# Minibinder variants against a deazaflavin-dependent oxidoreductase

The target was a nitroreductase family deazaflavin-dependent oxidoreductase from Actinomycetes.

Target sequence: MLRRALRAPVRLYRRDLGWLLGHRFLYLVHRGRDSGRLRETVLEVVRYRPDTGEVVVVSGWGTRSQWYRNITSSPAVEVRVGRQHYRHPRQRVLDESETADLLAGYVRKHPHVARALARTTGWPLLTPEGRAELARRLPAVSFTPRDHVGSA

Starting binder sequence: SDQEEKERILSNALGALAEAVSALIAAGGTDPKLISAVGDKAMALFFVTRDFESTLDVFRRVSKRYMKRHPQHAKIIRGLLKLVERLNADDD

In silico complex, binder last:
Amino acid sequence: MLRRALRAPVRLYRRDLGWLLGHRFLYLVHRGRDSGRLRETVLEVVRYRPDTGEVVVVSGWGTRSQWYRNITSSPAVEVRVGRQHYRHPRQRVLDESETADLLAGYVRKHPHVARALARTTGWPLLTPEGRAELARRLPAVSFTPRDHVGSA
Amino acid sequence: SDQEEKERILSNALGALAEAVSALIAAGGTDPKLISAVGDKAMALFFVTRDFESTLDVFRRVSKRYMKRHPQHAKIIRGLLKLVERLNADDD
């Protein structure tokens, strides 16, 4: 299986060992919009709020990423993060203002990786004006568990 | 096409890592700022491969194309490719 290194974190989550990766990554189960088959993707968590369980990811390929297109066609089947399993989580696409703030927070938390990402992708990630432009084209998606009362 | 753009971004990430490793080697291999820069470029490469849903076949193809276009970085990229292939190897 020539895709195994890029899928090694998937194996940890399948065996319920994803907690070893903390809240830095999440595991997403999504349904293929054409095939109907279940797909598994591991994504970087851009923001985690422990009081609500909210986790936020960004689609770096914009609206063209397969996982994003799949969950906008049929909601996420499951999200696993830390020791938590969110079956059929509430999902919400953030607005532009929220996304720009999210990106600013990411740059503050991981400035050197953000700089490298900006260089490799051409994203104008390092300035407020650039983040506002990115927020118009990179969707951010929030997931919360259904059993948390305060999540919105 | 979308595939061409994905491959270009992956190629950029490979180039950034190769440049950082080259600079570290040229400085004698011990400069902590250059070691840190290599780490940052490696993390960016990881996120690019995950975010753009790269497969091992795509990674291999782009790496080989990059090495042909940039022979000065070929040793570095070949080493990375061998590492990635070993990490993907099935022990069965």
């Amino acid at each position: 299986m020539l895709r195994r290194a890029l899928r090694a974190p998937v194996r940890l989550y399948r065996r319920d060992l994803g907690w070893l990766l903390g809240h830095r990554f999440l595991y997403l189960v999504h349904r293929g919009r054409d095939s109907g088959r279940l797909r598994e993707t591991v994504l970087e968590v851009v923001r985690y709020r422990p009081d609500t369980g909210e986790v936020v990811v960004v689609s770096g390929w914009g609206t063209r990423s397969q996982w994003y297109r799949n969950i906008t066609s049929s909601p996420a089947v499951e999200v696993r993060v830390g020791r938590q399993h969110y079956r059929h989580p509430r999902q919400r696409v953030l607005d532009e203002s929220e996304t720009a703030d999210l990106l600013a927070g990411y740059v503050r938390k991981h400035p050197h990786v953000a700089r490298a990402l900006a260089r490799t992708t051409g994203w104008p990630l390092l300035t407020p004006e650039g983040r506002a432009e990115l927020a118009r084209r990179l969707p951010a998606v929030s997931f919360t568990p259904r059993d948390h009362v305060g999540s919105a | 096409s979308d595939q061409e753009e994905k491959e270009r971004i992956l190629s950029n990430a490979l180039g950034a890592l190769a440049e950082a490793v080259s600079a570290l080697i040229a400085a004698g291999g011990t400069d902590p700022k250059l070691i840190s820069a290599v780490g940052d470029k490696a993390m960016a490469l990881f996120f690019v491969t995950r975010d753009f849903e790269s497969t091992l076949d795509v990674f291999r193809r782009v790496s080989k194309r990059y090495m042909k276009r940039h022979p000065q970085h070929a040793k570095i990229i070949r080493g990375l490719l061998k590492l990635v292939e070993r990490l993907n190897a099935d022990d069965d």

All structures and binding effects were computed rather than measured, and may be mistaken.

1. Ala44→Phe changed a residue in binder helix 2 that rested against target Ala116 and Leu117. The variant showed a predicted loss in affinity, and the starting binder remained the parent sequence. No reliable pose was obtained, but the ring was probably too large for a position so close to the target helix.

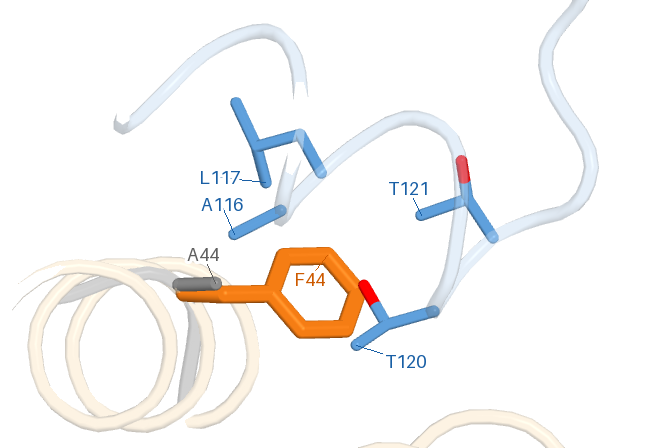
Ala44→Phe laid onto the parent pose near target Ala116, Leu117, Thr120 and Thr121, with the old side chain gray, the new one orange and target residues blue. Only one of the repeated predictions is pictured each time, with dashes for its possible hydrogen bonds; some don't hold up in repeat predictions, and the text doesn't count them.

2. Asn12→Asp altered a helix 1 residue that lay against target Thr120 and hydrogen-bonded to its backbone. The predicted outcome was a loss of affinity, and the mutation was dropped. The variant could not be placed confidently. Aspartate lacks the amide hydrogens of asparagine, so it may have forfeited the bond.

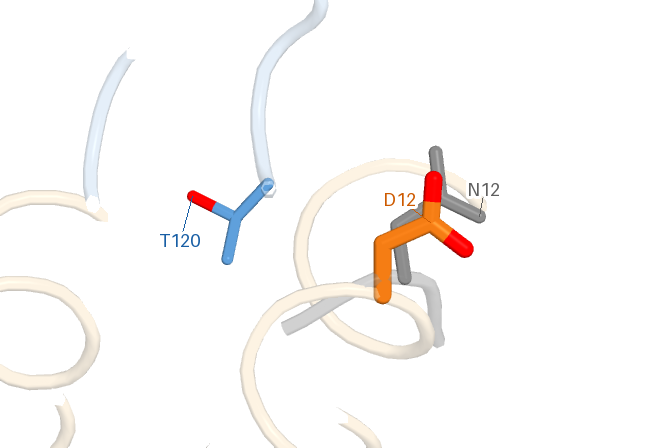
Asn12→Asp beside target Thr120.

3. Ala44→Leu put a branched side chain where the helix 2 alanine met target Ala116 and Leu117. Modelled affinity worsened, and the parent sequence was kept. The binding geometry was uncertain, although crowding would account for both leucine and phenylalanine here.

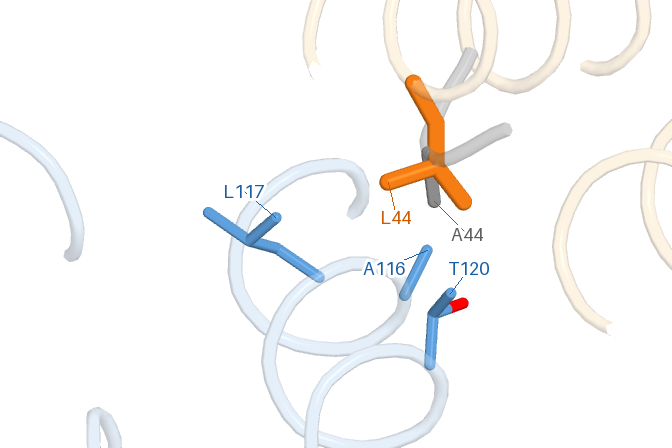
Ala44→Leu with target Ala116, Leu117 and Thr120.

4. Glu19→Tyr replaced a helix 1 residue that formed a salt bridge with target Arg119. The variant showed a large predicted loss in affinity and was set aside. No dependable pose emerged. Removing the negative charge opposite the arginine was a plausible cause.

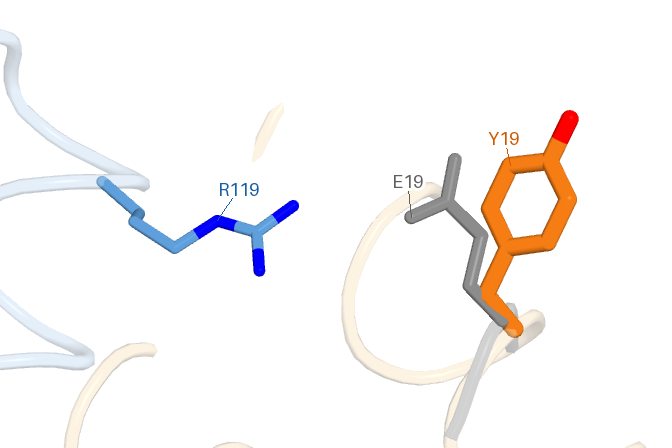
Glu19→Tyr laid onto the parent pose beside target Arg119.

5. Ala16→Leu enlarged a helix 1 residue that only grazed target Thr120. The predicted outcome was a large gain of affinity, and the variant became the parent sequence. Leu16 lay against target Arg119, probably burying the nonpolar stem of that side chain. This apparently outweighed losing the contact of binder Ala13 with target Thr120 and the hydrogen bond from binder Asp51 to the target Trp61 backbone.

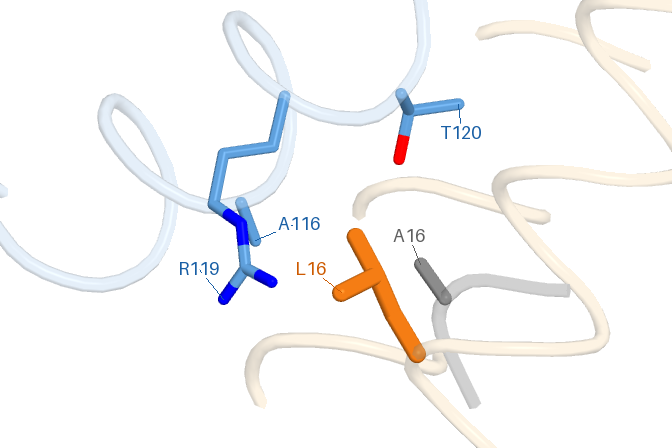
Ala16→Leu with target Ala116, Arg119 and Thr120.

6. Asp92→Tyr changed the binder's C-terminal loop residue, which had no lasting contact with the target. Computed affinity was essentially maintained, and the mutation was not adopted. Tyrosine found no steady partner either, which probably explained the indifference.

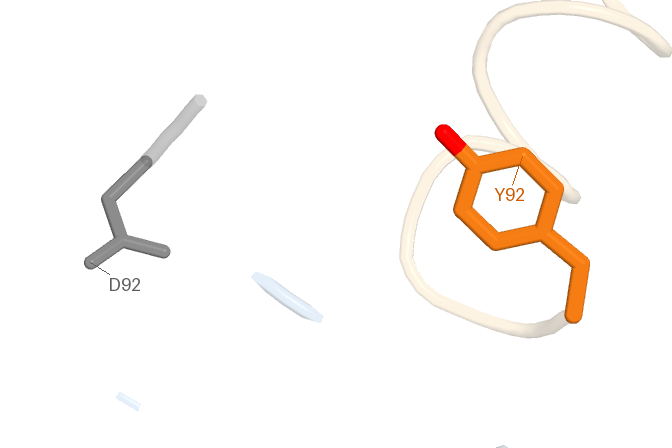
Asp92→Tyr, with the parent binder laid onto the new pose and no target residue near enough to draw.

7. Asp40→Met replaced a helix 2 residue lying against target His112 and Val113. The variant showed a large predicted loss in affinity and was discarded. Methionine touched the same residues, and binder Leu16 additionally reached target Thr120, so the contacts did not explain the loss. A short, acidic side chain may suit the histidine's surroundings better.

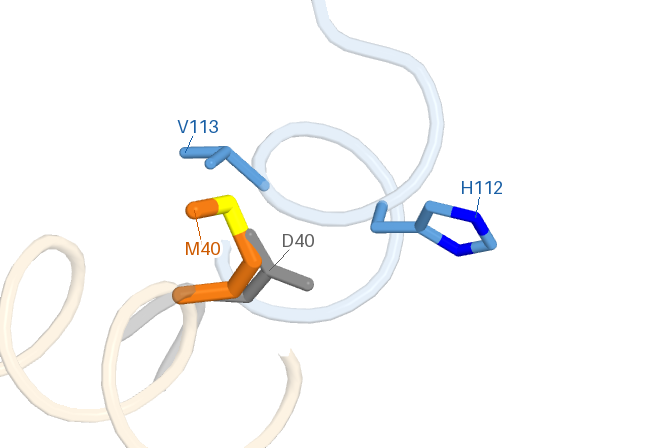
Asp40→Met with target His112 and Val113.

8. Arg86→Tyr altered a helix 4 residue whose positive charge sat near that of target Arg3. The predicted outcome was no appreciable change in affinity, and the parent sequence stood. Tyr86 leaned on target Arg7, but neither this contact nor the removal of a possible repulsion seemed to matter much.

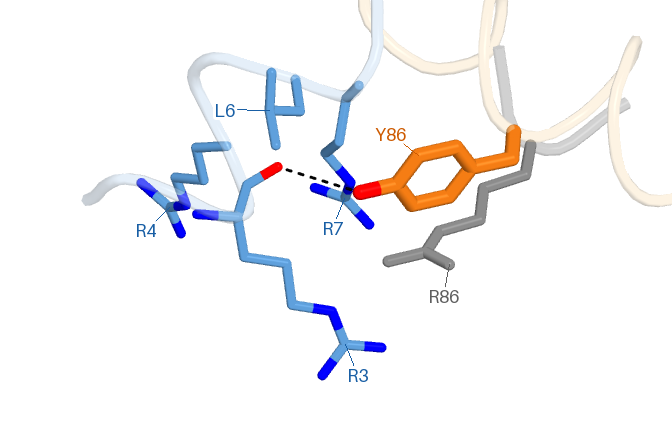
Arg86→Tyr with target Arg3, Arg4, Leu6 and Arg7.

9. Leu83→Phe changed a helix 4 residue with no persistent target contact. Modelled affinity held about level, and leucine was retained. The phenylalanine also failed to engage the target, suggesting that this position lay outside the working interface.

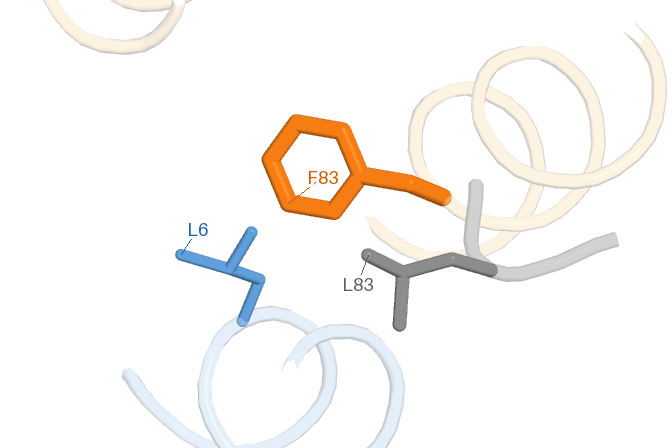
Leu83→Phe near target Leu6.

10. Asp51→Gln replaced a helix 2 residue that, in the parent sequence, merely brushed target Ser65 and Trp67. The variant showed a predicted gain in affinity and was carried forward. Gln51 hydrogen-bonded to the backbone of target Val58 and Gly60 and rested on the latter, probably because its longer, neutral side chain could both donate and accept bonds. Elsewhere, binder Arg50 gained a hydrogen bond to the target Val42 backbone, binder Phe46 exchanged target Val42 for Pro9, and binder Leu56 met target Leu6.

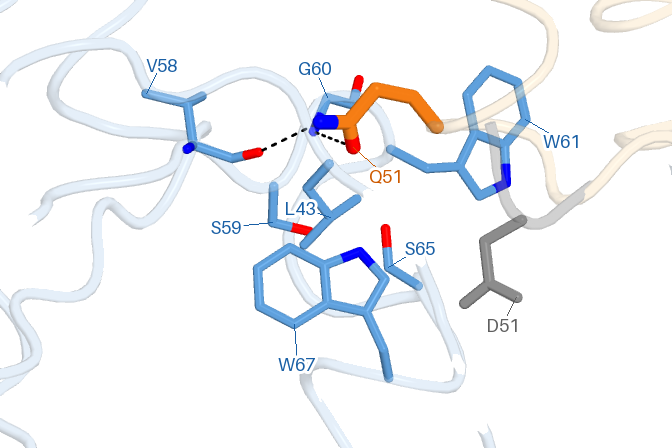
Asp51→Gln, with the parent binder laid onto the new pose, near target Val58, Gly60, Ser65 and Trp67.

11. Ile9→Val shortened a helix 1 side chain seated on target Thr120 and Thr121. The predicted outcome was little change in affinity, and the mutation was not kept. Valine preserved both contacts, so the extra carbon appeared dispensable. New contacts of binder Phe52 with target Trp123 and binder Glu53 with target Ser65 brought no evident benefit.

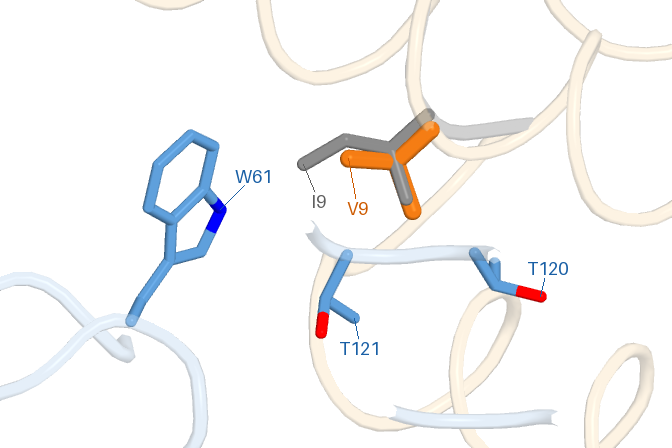
Ile9→Val with target Trp61, Thr120 and Thr121.

12. Glu19→Ile replaced the helix 1 glutamate, by now only in marginal contact with target Arg119. Computed affinity worsened sharply, and glutamate was retained. No trustworthy pose was found. Together with the tyrosine variant, this suggested that the negative charge mattered even without a close salt bridge.

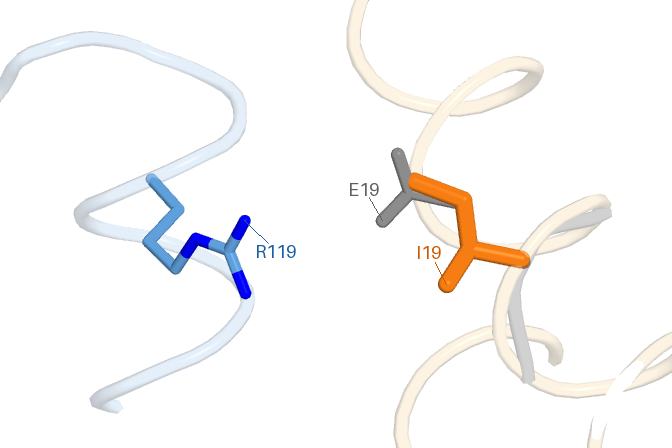
Glu19→Ile laid onto the parent pose beside target Arg119.

13. Asp2→Thr changed a helix 1 residue that touched target Trp61 and formed a salt bridge with target Arg64. The variant showed a predicted loss in affinity and was dropped. Thr2 still touched the tryptophan but lost the salt bridge, the likeliest cause. Binder Leu56 also lost its backbone hydrogen bond with target Arg4 and its contact with target Leu6, while binder Val48 reached target Thr120.

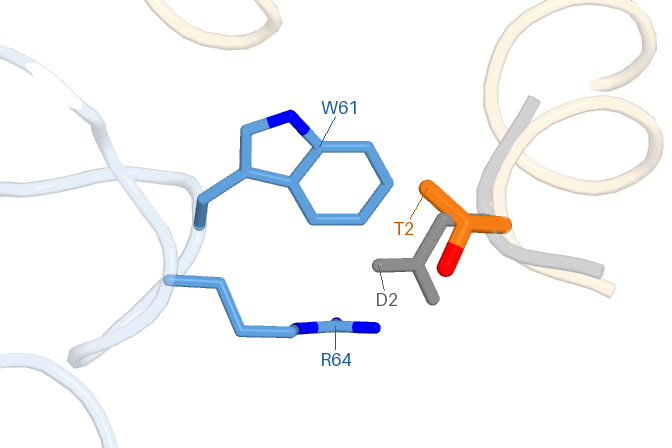
Asp2→Thr with target Trp61 and Arg64.

14. Ala44→Leu was applied to the parent sequence carrying Leu16 and Gln51, where the alanine still met target Ala116 and Leu117. The predicted outcome was a large loss of affinity, and alanine stayed. Leucine kept those partners and added target Thr120. Although some contacts formed elsewhere, binder Asp40 and Met43 parted from target His112 and Val113, respectively, and binder Leu56 lost its backbone bond with target Arg4. The added bulk probably displaced helix 2.

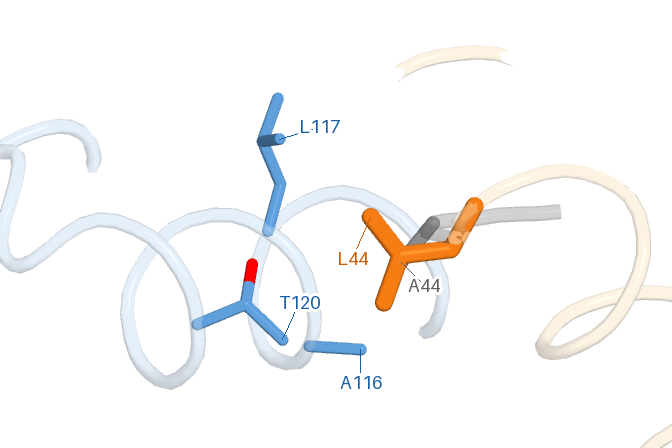
Ala44→Leu beside target Ala116, Leu117 and Thr120.

15. Phe47→Ile replaced a helix 2 ring that contacted target Glu44, Leu117 and Trp123. Modelled affinity improved, and the variant became the parent sequence. Ile47 kept target Glu44 and Leu117 and traded Trp123 for Phe25, while binder Arg50 lost its hydrogen bond to the target Val42 backbone. The smaller, branched side chain may have fitted better between the target's strands and helix.

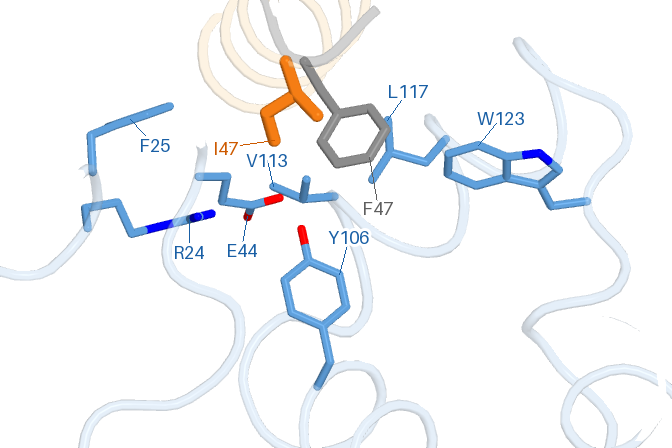
Phe47→Ile among target residues including Phe25, Glu44, Leu117 and Trp123.

16. Glu53→Gly removed a binder loop side chain that skimmed target Ser65, Gln66 and Trp67. The variant showed no clear change in predicted affinity and was not adopted. Glycine made no stable target contact, and the glutamate had probably contributed little. Shifts elsewhere, including a new salt bridge from binder Asp91 to target Arg11 and the separation of binder Ile9 from target Thr120, had no apparent net effect.

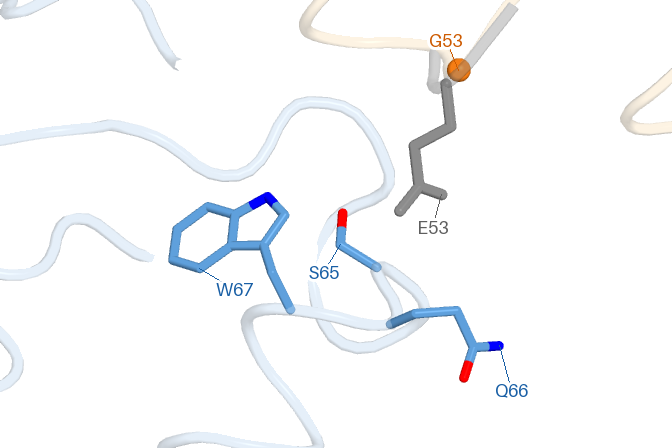
Glu53→Gly with target Ser65, Gln66 and Trp67.

The best design was variant 15, carrying Ala16→Leu + Phe47→Ile + Asp51→Gln. It ranked far above the starting binder in predicted affinity, and its interface was modelled with confidence.

Final binder sequence: SDQEEKERILSNALGLLAEAVSALIAAGGTDPKLISAVGDKAMALFIVTRQFESTLDVFRRVSKRYMKRHPQHAKIIRGLLKLVERLNADDD

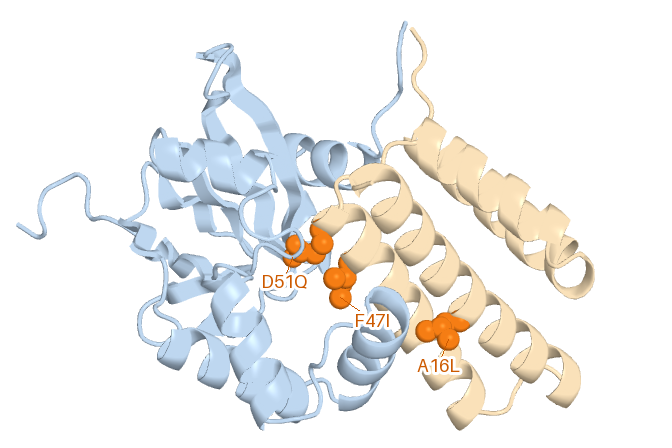
The final complex, with the target pale blue, the binder pale orange and side chains that differ from the start as orange spheres.

The predictions favored an interface carried mainly by binder helices 1 and 2. Aliphatic side chains suited position 16, where leucine covered target Ala116 and Arg119, and position 47, where isoleucine met target Phe25, Glu44 and Leu117. Position 9 accepted isoleucine or valine, while position 44 did best as a small alanine. Neutral amides were preferred against the target backbone, with binder Asn12 bonding to target Thr120 and binder Gln51 to target Val58 and Gly60. Acidic residues were favored at binder positions 2, 19 and 40, near target Arg64, Arg119 and His112, respectively. Binder Met43, Phe46, Phe52 and Leu56 supplied further nonpolar contacts but were not varied.

The predictions disfavored bulk at binder position 44, aspartate at 12, and the uncharged replacements tried at 2, 19 and 40. Mutations at the peripheral positions 53, 83, 86 and 92 offered no computed advantage.